The target is an HTH marR-type domain-containing protein from the Terrabacteria group: MHDPAAQWPLGRLLSAAARAVEREWDERLRAVGLSHAALVAIDILLRTGPTGADTIARTARVQPQTMSRTLERAERDGLVARTAHPEDRRRRVVSVTADGRRAWETAQHIEREVLPEDEGLRERLTALLHSSTD

The starting binder is an antibody Fv: VH: QVQLVQSGAEVKKPGASVKVSCKASGYTFNEGNINWMRQAPGQGLEWMGWINPLDGLKTYADKFQGRVTFTLDTSISTAYMELSRLRSDDTAVYYCARMGYDVESGEYVTIWGQGTLVTVSS VL: DVVMTQSPLSLPVTLGQPASISCRSSQSLEDSNGVSLLHWYLQKPGQSPQLLIYEVSRRASGVPDRFSGSGSGTDFTLKISRVEAEDVGVYYCMQEIEITYTFGQGTKLEIK

Computed backbone of the complex, before any changes:
């Protein structure tokens, strides 16, 4: 091995590889006007249906204030809609627009391009996650 | 097998209430709103509202506001629709349906229950 | 409240011939980019409804390519290029504006 990184402890190599993948993904998303935070919110909404910002924040495991800013930008960009709840107008229901779903589709293609599926890698990463949980 | 299985047919008198159950199996219950619809004999489909199994957020169609209640029992993956102060024109087949996008395929997917006939007669 | 109006309400068709069903909404269903959340369902005799077309023109999984959808704004059309016996039933359009849904009255397709 001539690459200095190949001599690193496995944990450091794993961390460095993860950051490299995330950086490439973020760069590709920014080039098409998307943010990772917005995609996490949209993914939750597509999976579960319309819901409130506090539920999205809990599911995404981010602070409520951070999610609020993410959703405000996503709404401004036309990716989500925030509708007053008919029975409690102080509450807002967040839903994905058709544009938001198309943005999500684009992001899925980008993700597969940045890190193509590799069954062997998936198996080893999954094993690491199971051993770290007990 | 992904499915929604509803409770059996009911006969009720005017003024009573009915509670229809909708049990989900074969998918993660907190993924996808449960919608409720009804269809009177020989007539079209009518949307009654939805409930989100993740957090219990719900919306009722204006026509049913004040008479319908959606609830959940997440421990048994079941949604309920209760309609009160029944009238003879509430006689219908009541459906539950999961409607939403499948995240892995990106496709819009629907799963309908088999329907529950509720007959309101004196 | 959005009202969805279908025509015709009854559609007798000769086997093998084309069929066309119209759906009109009382207000535009378009988002800012001209995309509409308008769906089509088929309810075959004795069955629960099943999704045919979503987002105006996207066929649901397993739906034959003889079914197609088109339209924009307030006017939408479902077409069947060659009607088969299994296509008998009632066809519904449904709108999805934000968090509420509305069905059209239904169009009963029969083989004459």

The site spans helical residues L46 to T48, T55 and A98 to Q108, loops around P50 and E87, and strand residues T83 and V93. Binder residues are marked HC (heavy chain) or LC (light chain), and unmarked residues are the target's. Numbering runs sequentially along each chain, without an antibody scheme. All structures and binding effects described here are computed, not measured.

In the first step, LC S32Y is predicted to make the binder worse at holding the target. The CDR-L1 serine only grazes D99, and the tyrosine variant cannot be placed reliably, so the contacts leave the loss unexplained. The starting design remains the incumbent, the best so far, on which each step is built.

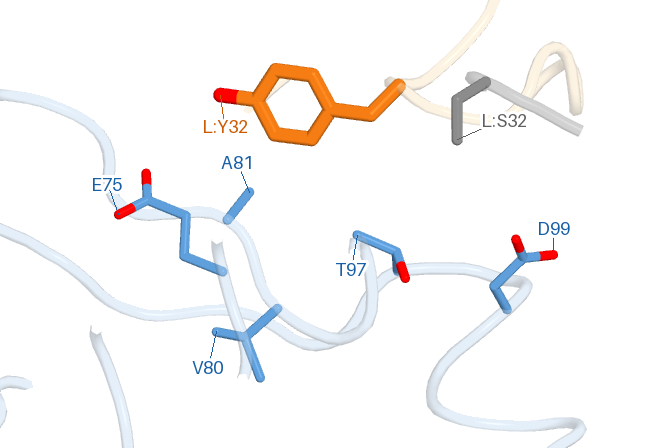
LC S32Y near target T97 and D99, with the old side chain gray, the new one orange and target residues blue. These views use one predicted model apiece and draw its polar contacts as dashes; some don't hold up in repeat predictions, and the text doesn't count them.

Against the incumbent, HC N30V + HC D55A likely loses heavily on predicted binding. HC N30 in CDR-H1 scarcely reaches T48, whereas HC D55 in CDR-H2 hydrogen-bonds to T51 and T55. The variant has no dependable pose. Alanine's side chain cannot accept those bonds, which is a plausible cause, although the swaps are not separated.

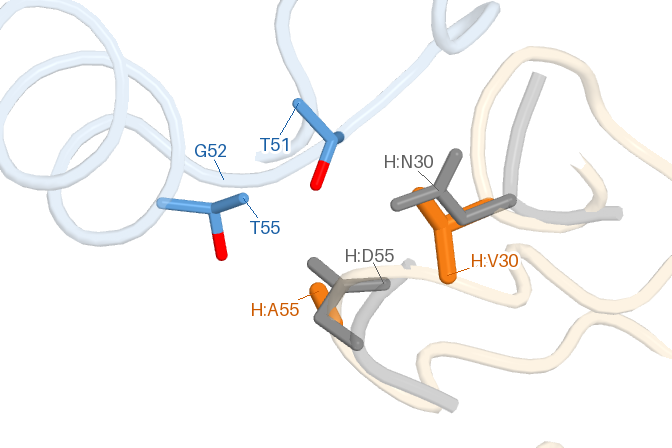
HC N30V + HC D55A, with target T51, G52 and T55.

The LC N33K + LC I99E form of the binder is expected to grip the target far less tightly. LC N33 in CDR-L1 hydrogen-bonds to D99, and LC I99 in CDR-L3 rests against P50, T83 and V93. The new contacts are uncertain, but glutamate would bring a charge onto a largely nonpolar patch, and lysine may be too long to preserve the asparagine's bond.

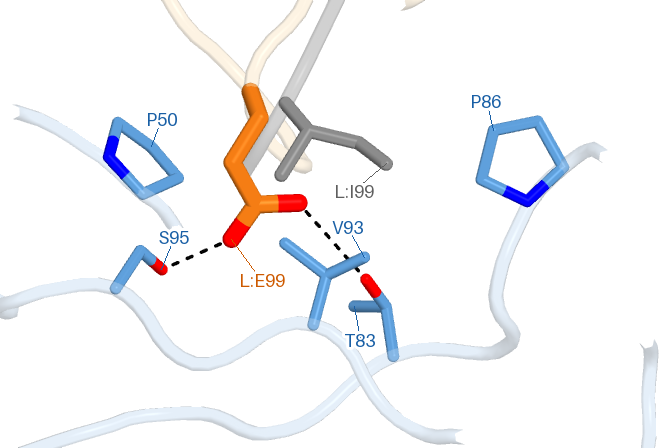
LC I99E beside target P50, T83 and V93.

According to the prediction, HC E31D makes the binder no better or worse at holding the target. The CDR-H1 glutamate brushes R47 and T48, while the shorter aspartate settles against R47. Both keep a negative charge near the arginine, which may explain the near tie. The incumbent retains glutamate.

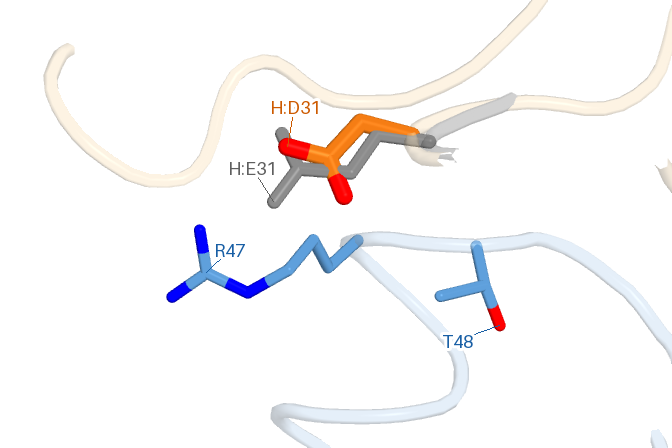
HC E31D beside target R47 and T48.

Compared with the incumbent, HC L54I likely loses on computed binding. The CDR-H2 leucine lies against T48 and T55. Isoleucine is equally large but branches closer to the backbone, so the loss suggests that shape matters here, though no trustworthy structure of the variant confirms this.

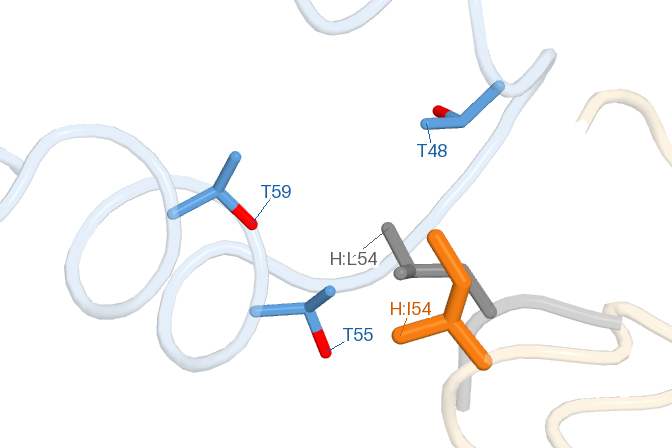
HC L54I with target T48, T55 and T59.

With HC E31N + HC N52S, the binder is modelled to grip less tightly. HC E31 makes only glancing contact, but HC N52 in CDR-H2 hydrogen-bonds to the backbone of T48 and P50. Serine may be too short to bridge them. The pose is unresolved, however, and removing the charge near R47 could also contribute.

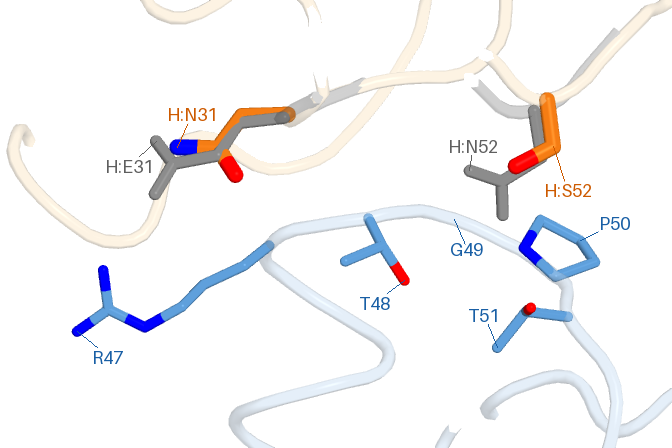
HC E31N + HC N52S along target R47 to T51.

HC D55N, by the prediction, leaves the binder worse at holding the target. This swap isolates the aspartate that bonds to T51 and T55. Asparagine is similar in size but neutral, and although its contacts cannot be assigned, the result suggests that the threonines prefer a carboxylate as their hydrogen-bond acceptor.

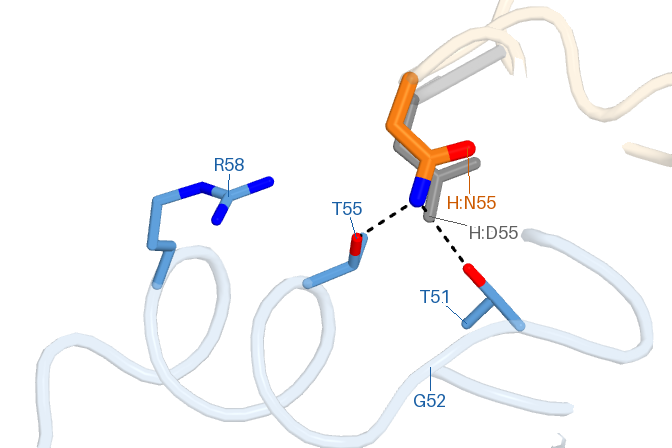
HC D55N near target T51, T55 and R58.

Set against the incumbent, HC N52S + LC I99M is predicted to lose on binding by a wide margin. The swaps alter both the backbone-binding asparagine and the isoleucine on P50, T83 and V93, and no clear pose emerges. The loss exceeds that of the earlier pair containing HC N52S, hinting that flexible methionine replaces isoleucine poorly, though neither swap is tested alone.

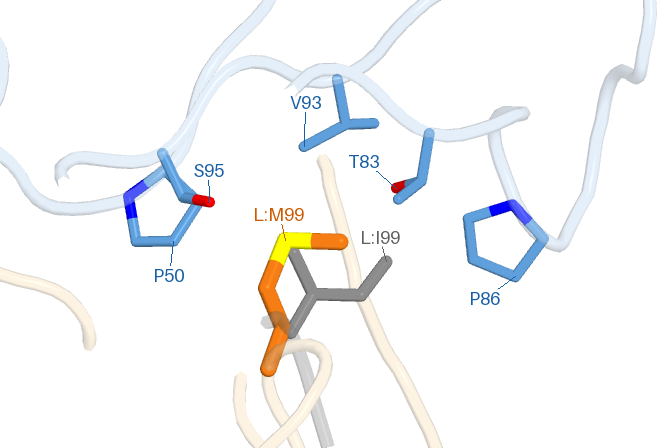
LC I99M facing target P50, T83 and V93.

The HC D55Y + LC R58K form has a much weaker computed grip. Tyrosine replaces the aspartate at T51 and T55 with a bulky ring, while lysine replaces a CDR-L2 arginine that forms a salt bridge with E105 and lies close to the like-charged R102. The new geometry is uncertain. Loss of the carboxylate would fit the other HC D55 variants, but lysine may share the cost.

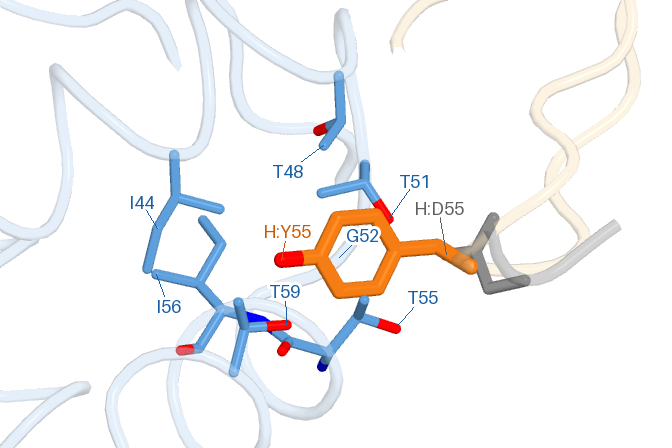
HC D55Y laid onto the earlier design's pose, with target T48, T51, T55 and I56.

According to the prediction, HC N30T makes the binder better at holding the target. Where asparagine only skims T48, threonine hydrogen-bonds to it through its own backbone. The branched side chain may therefore act indirectly, by favoring a suitable conformation of CDR-H1. This variant becomes the incumbent.

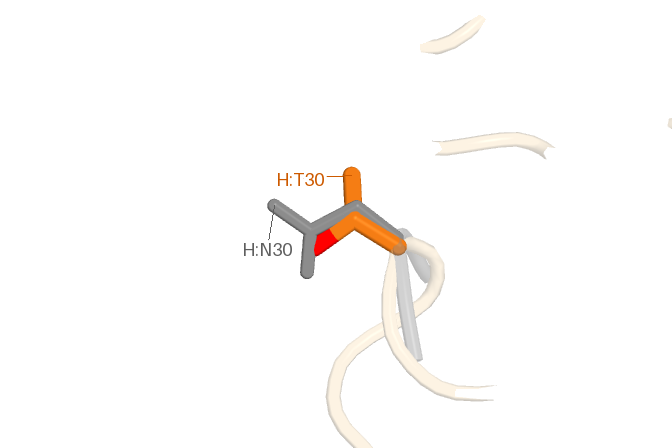
HC N30T, with no target residue close enough to be drawn.

Against this incumbent, HC Y101R + LC I99V likely loses badly on modelled binding. HC Y101 in CDR-H3 lies against L46 and the target's R101, so an arginine there could both give up aromatic packing and meet a like charge. Valine offers less surface to P50, T83 and V93. Either could matter, and the variant yields no reliable structure.

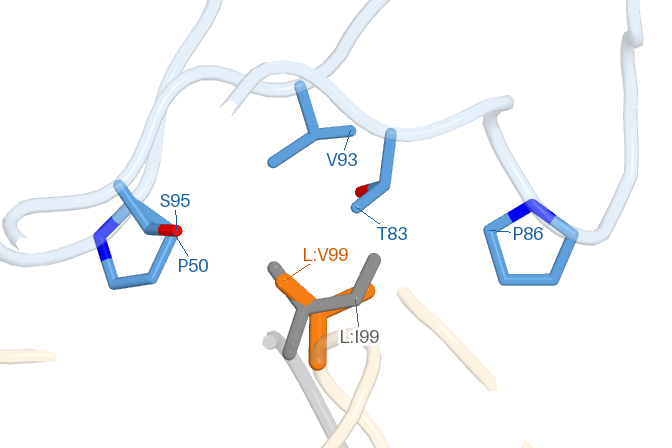
LC I99V next to target P50, T83 and V93.

The LC Y54W + LC I99W form is predicted to grip far less tightly. LC Y54, in the framework, has no lasting target contact, whereas LC I99 sits directly on the P50 patch. Neither tryptophan can be located with confidence. The one replacing isoleucine may be too large for the patch, although the framework swap could also disturb nearby loops.

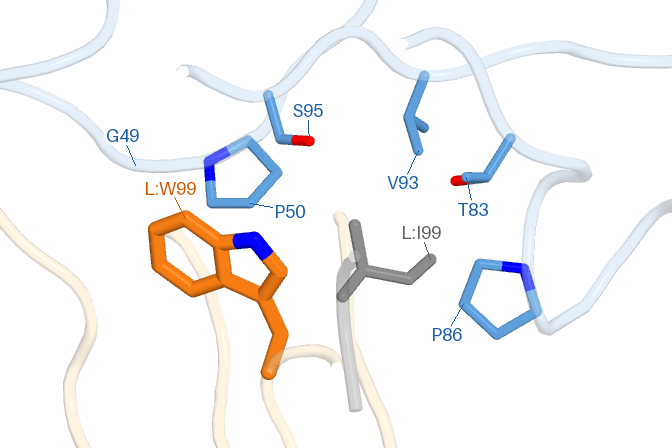
LC I99W with target G49, P50, T83 and V93.

The prediction has HC N33A + LC V35N making the binder better at holding the target. In CDR-L1, valine only rests on A98; asparagine keeps that contact and hydrogen-bonds to D99 and R102, as suits an amide that can both donate and accept. In CDR-H1, alanine reduces a faint contact with T48, G49 and P50 to T48 alone. Elsewhere, LC N33 gains a bond to the G78 backbone and LC E55 meets A98. The new bonds plausibly explain the gain, but the credit belongs to the pair, and both swaps are carried forward.

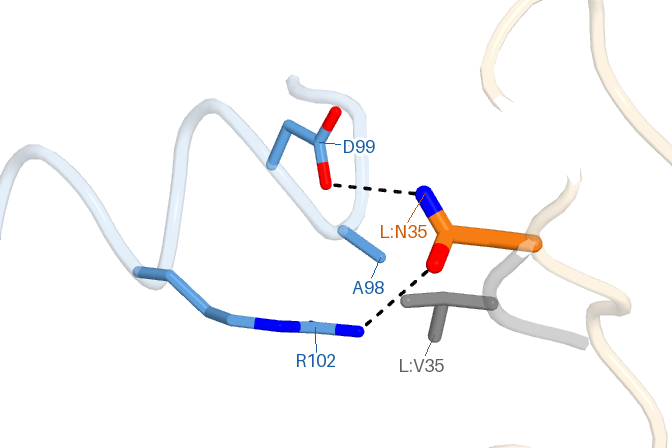
LC V35N beside target A98, D99 and R102.

Against the updated incumbent, HC G106M + LC R58Q likely wins on predicted binding. The CDR-H3 glycine hardly reaches E105, whereas methionine lays its side chain against W104 and Q108. Glutamine makes no persistent contact, giving up the arginine's salt bridge to E105 but also removing a positive charge beside R102. HC Y108 additionally comes to rest on R101. Added packing and reduced repulsion may both help, and both swaps are kept.

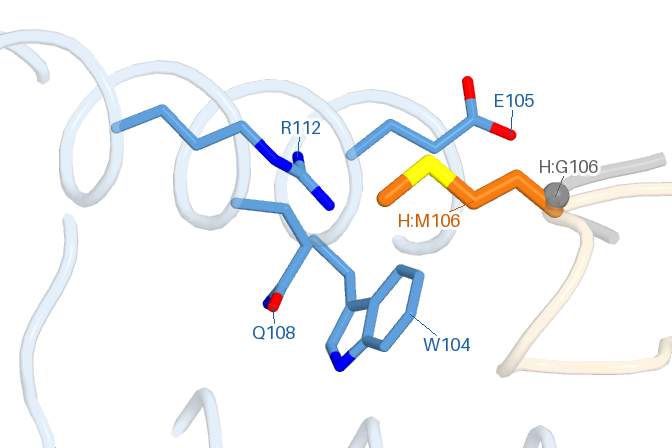
HC G106M with target W104, E105 and Q108.

The best design overall carries HC N30T + HC N33A + HC G106M + LC V35N + LC R58Q and is predicted to bind far better than the start: VH: QVQLVQSGAEVKKPGASVKVSCKASGYTFTEGAINWMRQAPGQGLEWMGWINPLDGLKTYADKFQGRVTFTLDTSISTAYMELSRLRSDDTAVYYCARMGYDVESMEYVTIWGQGTLVTVSS VL: DVVMTQSPLSLPVTLGQPASISCRSSQSLEDSNGNSLLHWYLQKPGQSPQLLIYEVSQRASGVPDRFSGSGSGTDFTLKISRVEAEDVGVYYCMQEIEITYTFGQGTKLEIK

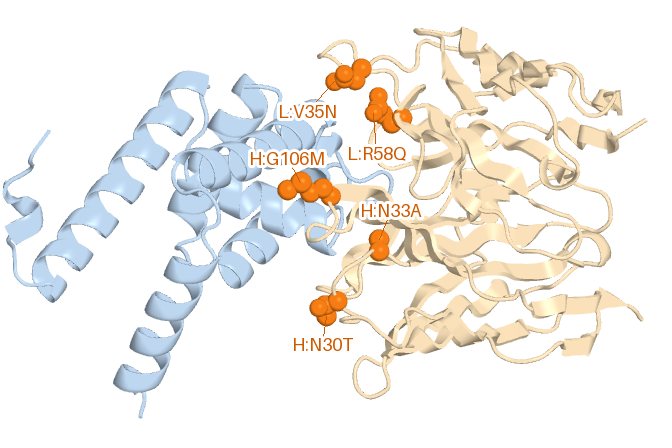
The whole final complex, with the target pale blue, the binder pale orange and side chains that differ from the start as orange spheres.

Along the target's R47 to T55 stretch, the predictions favor closely fitted side chains: asparagine at HC 52 for the exposed backbone, leucine at HC 54, and aspartate at HC 55 for the threonines. Threonine is preferred to asparagine at HC 30, although its bond to T48 is not evident in the final complex. The patch formed by P50, T83 and V93 appears to suit isoleucine at LC 99. Every variant replacing it fares far worse, though each also carries another swap.

Along the A98 to Q108 helix and neighboring L46, the favored design supplies aromatic and nonpolar packing from HC Y101, HC V103, HC M106 and HC Y108. It meets the charged residues with amides at LC 33 and LC 35, and with LC E55, which forms salt bridges to R101 and R102. The predictions argue against removing the HC 55 carboxylate, shifting the branch at HC 54 or placing tyrosine at LC 32. More tentatively, because the evidence comes from paired swaps, they also disfavor shortening HC 52, changing the size, shape or charge of LC 99, and putting positive charge beside the target's R101 and R102.